Designing a nanobody against a DUF4440 protein

An arginine on one of the target's helices stands out at this site, a positive charge beside a broad patch of hydrophobic side chains. The target is a DUF4440 domain-containing protein from Candidatus Koribacter versatilis, and the binder is a nanobody. All structures and binding effects described here are computed, not measured.

Target sequence: MSSVEDEIRRVEERLRIAQLHCDPKVLDQLLDERMLLLSDGQPYFAKARIMEMYAPHAGPHLKSIHWRDSKIINFGTAAIVICRGEYISDQFNISLEFMRFWLHKGGQWKLIAGTISQPTTD

Starting nanobody sequence: QVQLQESGGGLVQPGGSLRLSCIASGRISSPDAMGWFRQVPGKERTFVSGINGSDGGTYYVNSVKGRFTISRDRAKNTVYLQMNSLKPEDTAVYYCAADSIRQYETYWGQGTQVTVSS

The predicted pose of the binder on its target:
Amino acid sequence: MSSVEDEIRRVEERLRIAQLHCDPKVLDQLLDERMLLLSDGQPYFAKARIMEMYAPHAGPHLKSIHWRDSKIINFGTAAIVICRGEYISDQFNISLEFMRFWLHKGGQWKLIAGTISQPTTD
Amino acid sequence: QVQLQESGGGLVQPGGSLRLSCIASGRISSPDAMGWFRQVPGKERTFVSGINGSDGGTYYVNSVKGRFTISRDRAKNTVYLQMNSLKPEDTAVYYCAADSIRQYETYWGQGTQVTVSS
């Protein structure tokens, strides 16, 4: 029997790979229909945008995605992940700060909410 | 909505220079990345140069390295492409693009024509 932390590491890796390989079936399984993201002070329902960005042949040609300095906070049937995400391609290298909220529902983990922000720099 | 406004295109002789500008406005004033693409009629739009919003890192397609320089004025939310030693092969419509991974959106300008001919 896997621990909650092991299960969360698995869904975090599935999320990373699904974005890297533009796999809409895995994204559909991981993202809750009512997933809410907050960025730039503006909340939005994110699933449709994420699915569109990572549709086959539509997304950026990423070389790699990395979750750095990941921290998992376990609440049993819920978990929060905090990490720095790096998105690397031939056209950009972007670093972003993530907080992801996972909920165990219907026998599986769903990403239900999160925040995305730019690192603080000048 | 984010709006991108390009300027600075025109007609130049081989070996000449042009400076393109792109101003981002609207809801997103600090995109995660900005850059330039170009398109010759009948062909796909291709990457030219980009600049990261976070660390200012710059990227170039090999055919323009050493000739083109991308830069940013953060106070004006403007990206520039200095194009030197222009060649007839650089003739294209140049599009400004802005990516927001944190909003899962990509925005495009309307394009500006660059023509390099004798």
């Amino acid at each position: 029997m896997s621990s909650v932390e092991d299960e969360i590491r698995r869904v975090e890796e599935r999320l990373r790979i699904a974005q890297l390989h533009c796999d809409p079936k895995v994204l559909d399984q991981l993202l809750d229909e009512r997933m809410l993201l907050l960025s730039d002070g503006q909340p939005y329902f994110a699933k449709a945008r994420i699915m569109e960005m990572y549709a086959p042949h539509a997304g950026p040609h990423l070389k790699s995605i990395h979750w750095r300095d990941s921290k998992i906070i376990n609440f049993g049937t819920a978990a929060i992940v905090i990490c720095r995400g790096e998105y690397i391609s031939d056209q950009f290298n972007i670093s972003l700060e993530f907080m992801r909220f996972w909920l165990h529902k219907g026998g599986q983990w769903k990403l239900i909410a999160g925040t995305i922000s730019q690192p603080t720099t000048d | 909505q984010v709006q991108l406004q390009e300027s600075g295109g025109g007609l130049v002789q081989p070996g000449g220079s042009l400076r393109l500008s792109c101003i981002a406005s609207g809801r997103i004033s600090s995109p995660d990345a900005m850059g330039w693409f170009r398109q010759v009629p009948g062909k796909e739009r291709t990457f030219v140069s980009g600049i990261n919003g976070s660390d200012g890192g710059t990227y170039y397609v090999n055919s323009v390295k050493g000739r083109f320089t991308i830069s940013r004025d953060r106070a004006k939310n403007t990206v520039y492409l200095q194009m030197n030693s222009l060649k007839p092969e650089d003739t294209a419509v140049y599009y400004c693009a802005a990516d927001s991974i944190r909003q899962y959106e990509t925005y495009w300008g309307q394009g500006t024509q660059v023509t390099v001919s004798s």

Residues are numbered sequentially along each chain, not by an antibody scheme. That arginine is the target's R49, and the starting nanobody meets it with its CDR3 loop. Each candidate is made from the best design so far and compared with it.

1. What happens with Q to F at position 103, in CDR3? The binder's Q103 hydrogen-bonds to the target's S39, D40 and R49. Predicted binding is sharply reduced, and the mutation is dropped. The candidate has no reliable placement on the target. Phenylalanine cannot make side-chain hydrogen bonds, and in this sequence nothing seems to make up for their loss.

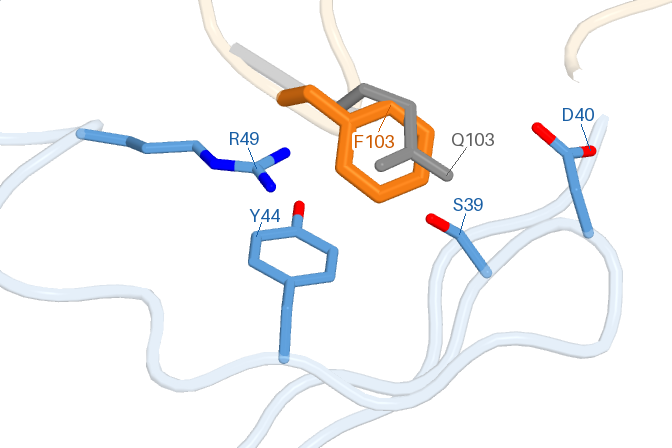
Q to F at position 103, laid onto the earlier pose near target S39, D40, Y44 and R49, with the old side chain gray, the new one orange and target residues blue. Only one of the repeated predictions is pictured each time, with dashes for its possible hydrogen bonds; the text counts only contacts that most of the models share.

2. How does G to E at position 50 fare? The binder's G50, in CDR2, only grazes the target's Q91. The candidate ranks far lower and is set aside. No dependable complex emerges, so the cause is uncertain, but a long, charged side chain may not fit where glycine takes almost no room.

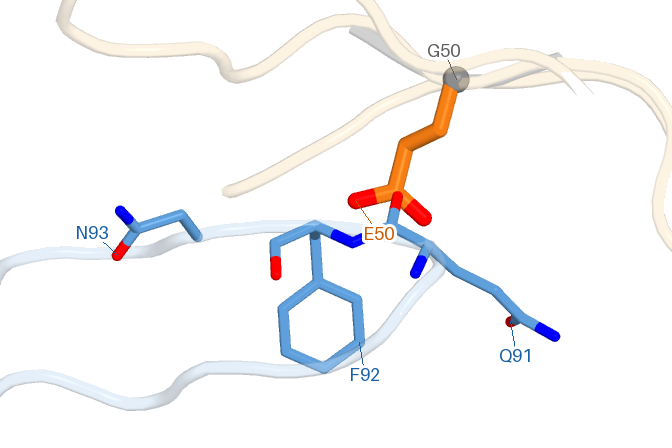
G to E at position 50, laid onto the earlier pose near target Q91, F92 and N93.

3. What follows from Y to Q at position 104? In CDR3, the binder's Y104 lies against the target's L37, R49, I50, M53, Y54 and I116. The result is a much poorer predicted binder, and tyrosine stays. The candidate finds no convincing position. A slimmer, polar glutamine probably cannot cover this mostly hydrophobic patch as an aromatic ring does.

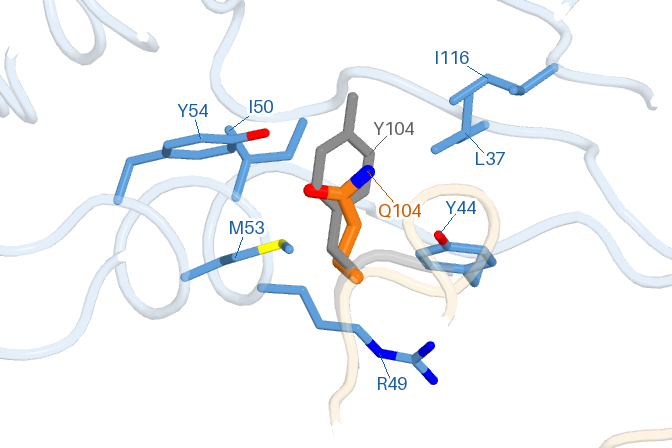
Y to Q at position 104, with target L37, R49, I50, M53, Y54 and I116.

4. What is the effect of R to T at position 102? The binder's R102, also in CDR3, forms a salt bridge with the target's D40, rests against I116 and Q118, and hydrogen-bonds through its backbone to S39 and Y44. The mutation is predicted to be very harmful and is not kept. Its binding arrangement is unresolved. Threonine lacks both the charge and the reach of arginine, which likely explains the loss.

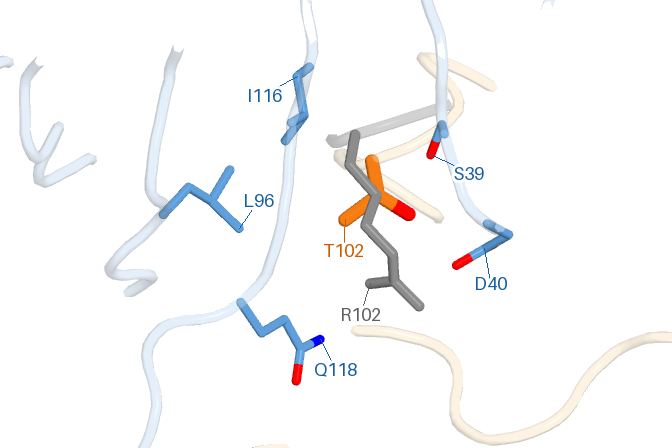
R to T at position 102, with target S39, D40, L96, I116 and Q118.

5. What about N to D at position 52, in CDR2? The binder's N52 touches the target's F92 and N93 and hydrogen-bonds to the N93 backbone. Predicted binding is improved, making this the best design so far. D52 still touches both residues, though without that hydrogen bond here. Elsewhere, the binder's A33 meets target F92, and the backbone of binder Q103 bonds to target Y44. Aspartate is about the size of asparagine, so the gain may come from a small shift in seating.

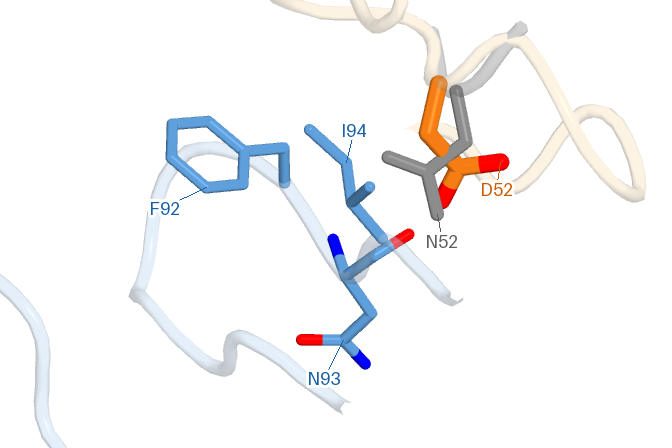
N to D at position 52, with target F92, N93 and I94.

6. How does the design respond to D to V at position 32? In CDR1, the binder's D32 sits against the target's I94 and hydrogen-bonds to Q118. The candidate ranks far lower, so aspartate remains. No trustworthy pose is found. Valine might seem a good neighbor for isoleucine, but it cannot accept the hydrogen bond, which may matter more.

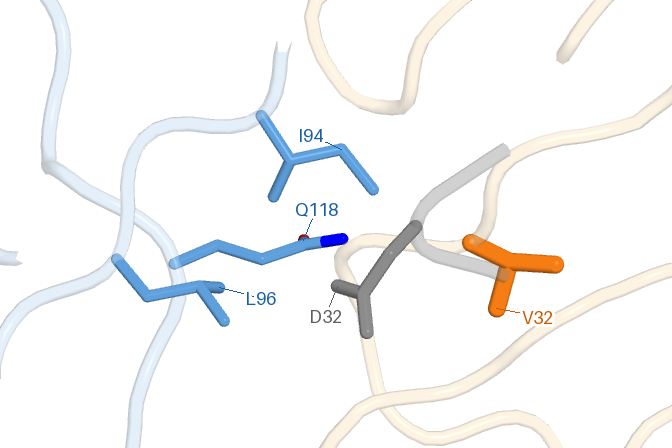
D to V at position 32, laid onto the earlier pose near target I94, L96 and Q118.

7. What comes of pairing S to A at position 30 with R to H at position 102? The backbone of binder S30, in CDR1, bonds to the target's Q118, while binder R102 holds its salt bridge with target D40 and its backbone bonds to S39 and Y44. The pair is predicted to diminish binding and is discarded. The nanobody takes a different pose, in which neither new residue keeps steady contact. Histidine is shorter than arginine and usually uncharged, a plausible cause, though the two effects cannot be separated.

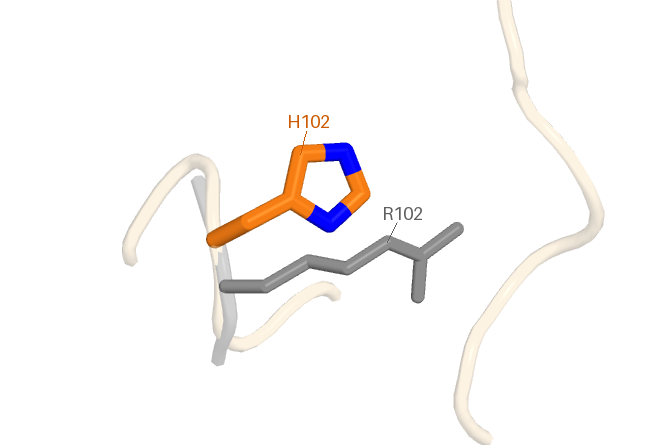
R to H at position 102, with the old binder laid onto the new pose and no target residue close enough to be drawn.

8. Where does Y to S at position 59 lead? The binder's Y59, in CDR2, lies along the target's D90, Q91 and F92 and hydrogen-bonds to N93. Predicted binding is greatly reduced, and the mutation is left behind. S59 makes only a hydrogen bond to the target's Q91 backbone. Binder D32 also loses its bond to target Q118, and CDR3 loses contacts with target D40 and Y44. Serine is probably too short to cover this loop and steady the wider interface.

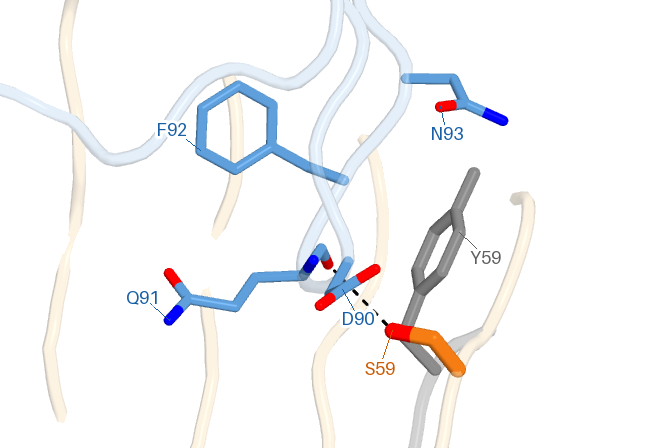
Y to S at position 59, with target D90, Q91, F92 and N93.

9. What happens when Q to F at position 103 comes with T to Y at position 106? In CDR3, the binder's Q103 now bonds to the target's D40 and, through its backbone, to Y44 and R49, while binder T106 just brushes target M53. This candidate ranks higher, and both mutations are carried forward. F103 lies against the target's S39, D40, Q42 and Y44 and keeps the backbone bond to R49. Y106 rests on target M53, and binder A33 reaches target I94. The rings may repay the lost hydrogen bonds by burying more surface. Neither earns the credit alone: F103 fares badly in candidate 1, which lacks both Y106 and D52.

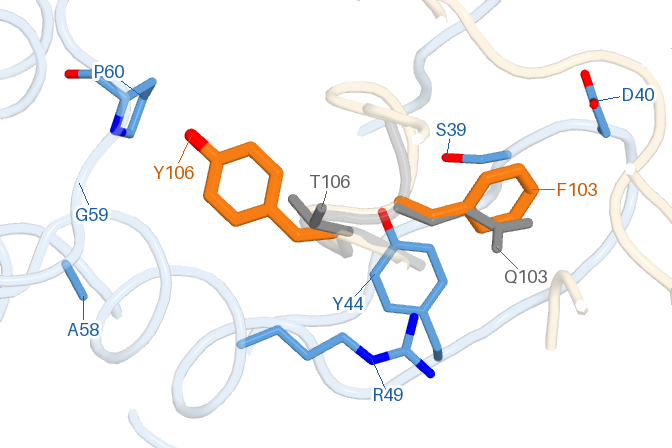
Q to F at position 103 and T to Y at position 106, with target S39, D40, Y44, R49, A58, G59 and P60.

10. What does D to L at position 32 do? The binder's D32 still touches the target's I94 and bonds to Q118. The mutation is predicted to diminish binding severely and is dropped. As with valine, no credible pose results. Two hydrophobic shapes with the same outcome suggest that this position needs the polar group of aspartate.

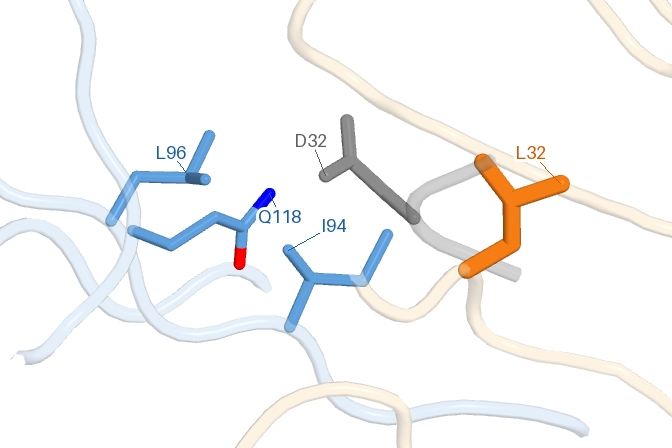
D to L at position 32, with target I94, L96 and Q118.

11. How does I to L at position 101 turn out? In CDR3, the binder's I101 nestles among the target's Y87, F92, I94 and L96. The candidate is a better predicted binder and becomes the best design so far. L101 keeps target Y87, I94 and L96 and trades F92 for M53, while binder Y106 loses its hold on M53. Leucine is just as hydrophobic but branches farther from the backbone, a shape that may suit this patch better.

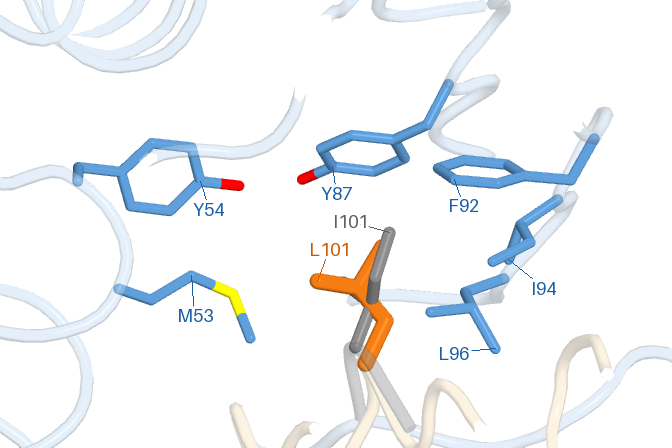
I to L at position 101, with target M53, Y54, Y87, F92, I94 and L96.

12. What is the result of R to N at position 27? The binder's R27, in CDR1, touches the target's Q42 and sits near the like charge of R49. Predicted binding is essentially unchanged, so arginine stays. N27 makes only glancing contact with target Q42. Relief from repulsion may offset the lost contact, or neither may count for much.

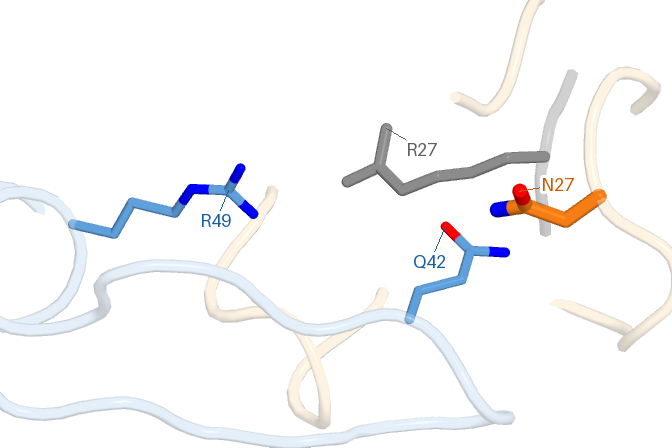
R to N at position 27, with target Q42 and R49.

13. How do D to W at position 52 and Y to R at position 106 fare together? The binder's D52 rests against the target's N93, and binder Y106 now only skims target M53. The candidate ranks far lower, and neither mutation is kept. It has no reliable placement. Tryptophan may crowd the target around N93, or arginine may be a poor neighbor for M53; either or both could be responsible.

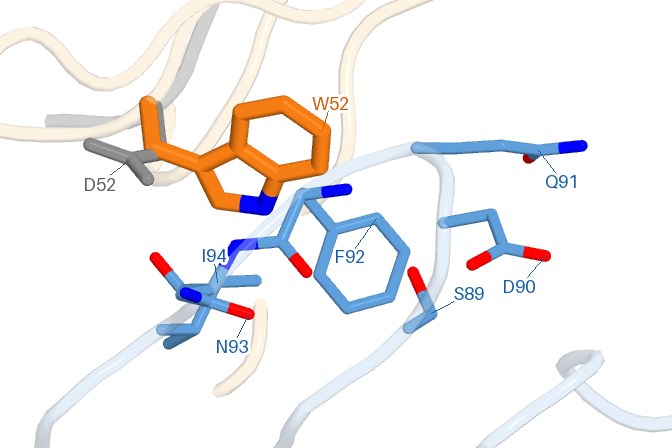
D to W at position 52, laid onto the earlier pose near target S89, D90, Q91, F92, N93 and I94.

14. What about R to V at position 27? Again, the binder's R27 starts against the target's Q42 and close to R49. The mutation is predicted to be harmless but no real help, and it is not adopted. V27 has no lasting target contact, while binder I28 meets target Q42, binder S29 bonds to target D40, and binder Y59 settles against target N93. With charged, polar and hydrophobic residues performing alike, position 27 seems to contribute little.

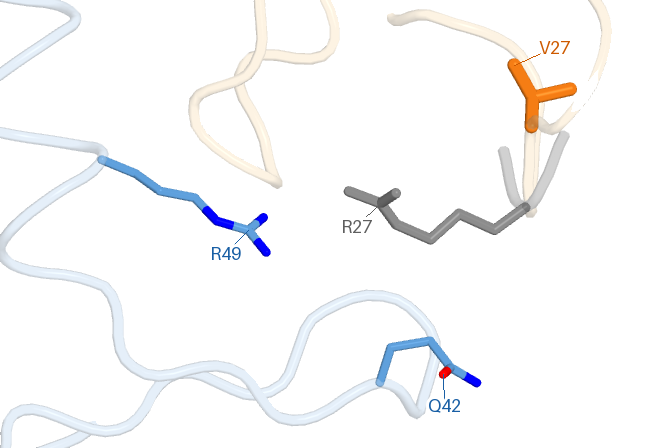
R to V at position 27, with target Q42 and R49.

15. What follows from A to P at position 33, in CDR1? The binder's A33 touches the target's F92 and I94. Predicted binding is reduced, and alanine remains. P33 touches the same residues, but its surroundings shift. The binder's R27, P31 and L101 gain contacts with target Q42, Q118 and F92, respectively. Meanwhile binder D32 and L101 lose target I94, and the framework's F37 loses target Q91. Proline's rigid backbone may reshape CDR1 at the expense of packing around I94.

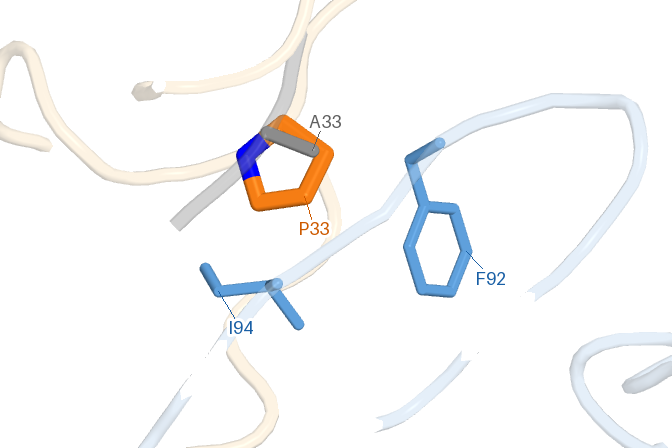
A to P at position 33, with target F92 and I94.

16. What is the effect of Y to R at position 59? The binder's Y59 lies against the target's Q91 and F92 and hydrogen-bonds to N93. The candidate ranks about the same, so tyrosine is retained. R59 stretches along target Q91, F92 and N93 without that hydrogen bond. Set beside the serine result, this suggests that reach matters more here than an aromatic ring.

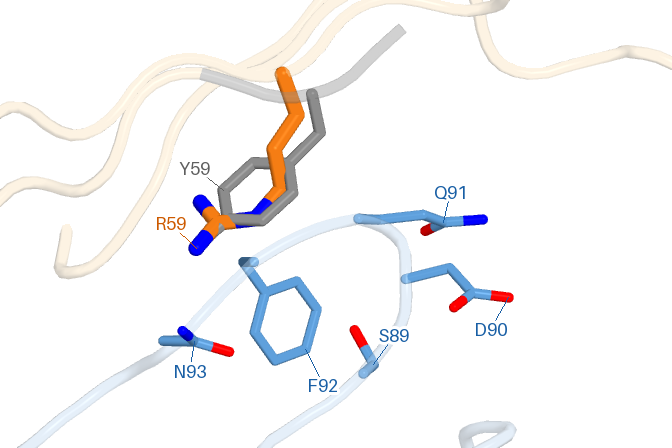
Y to R at position 59, with target S89, D90, Q91, F92 and N93.

17. How does D to L at position 99 fare? In CDR3, the binder's D99 is only in faint contact with the target's F92 and I94. The mutation is predicted to boost binding and is kept. L99 sits against target F92 and binder Y106 regains target M53, although binder A33 and F37 lose target I94 and Q91, respectively. Leucine likely suits these hydrophobic neighbors better than a charged group that is costly to shield from water.

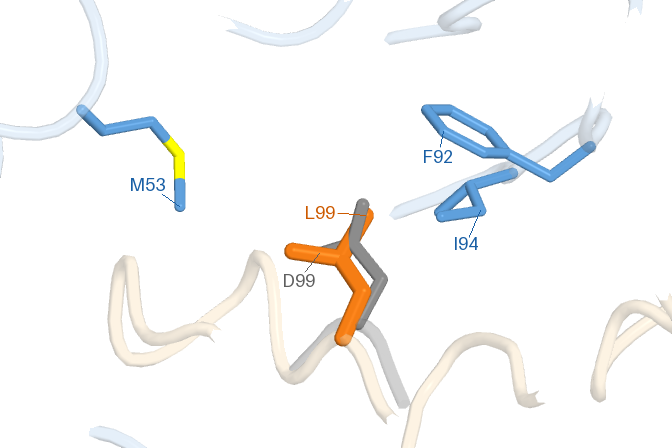
D to L at position 99, with target M53, F92 and I94.

That candidate is the best overall. It carries N to D at position 52, D to L at position 99, I to L at position 101, Q to F at position 103 and T to Y at position 106. It ranks far higher than the starting design, with a confidently predicted interface.

Final nanobody sequence: QVQLQESGGGLVQPGGSLRLSCIASGRISSPDAMGWFRQVPGKERTFVSGIDGSDGGTYYVNSVKGRFTISRDRAKNTVYLQMNSLKPEDTAVYYCAALSLRFYEYYWGQGTQVTVSS

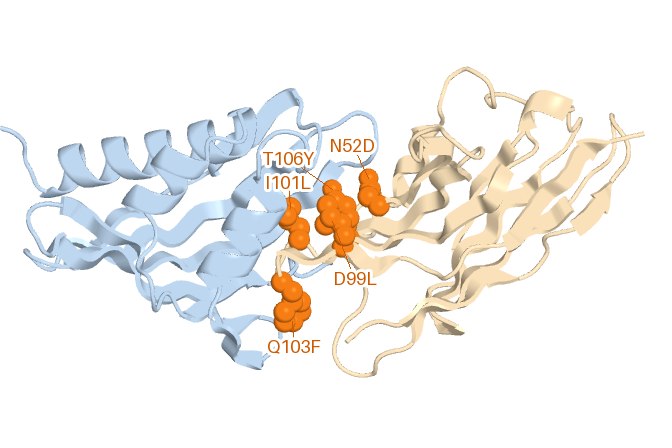
The whole final complex, with the target pale blue, the binder pale orange and side chains that differ from the start as orange spheres.

What does this target want from a binder? The predictions favor a largely hydrophobic CDR3 with well-placed charges. Binder Y104 covers the patch around target I50, M53 and Y54, and leucines at binder positions 99 and 101 meet target F92 and the Y87, I94 and L96 cluster. Binder R102 pairs with target D40. Binder E105 pairs with target R49, though it is never varied. The binder's F103 and Y106 are favored together, in a design that already has D52.

Outside CDR3, the predictions favor aspartate at binder position 32 for target Q118, aspartate at 52 beside target N93, and a long side chain at 59, either tyrosine or arginine. Binder position 27 appears tolerant. They disfavor hydrophobic replacements at 32, proline at 33, glutamate at 50, serine at 59, threonine at 102 and glutamine at 104, as well as the pairing of A30 with H102 or W52 with R106.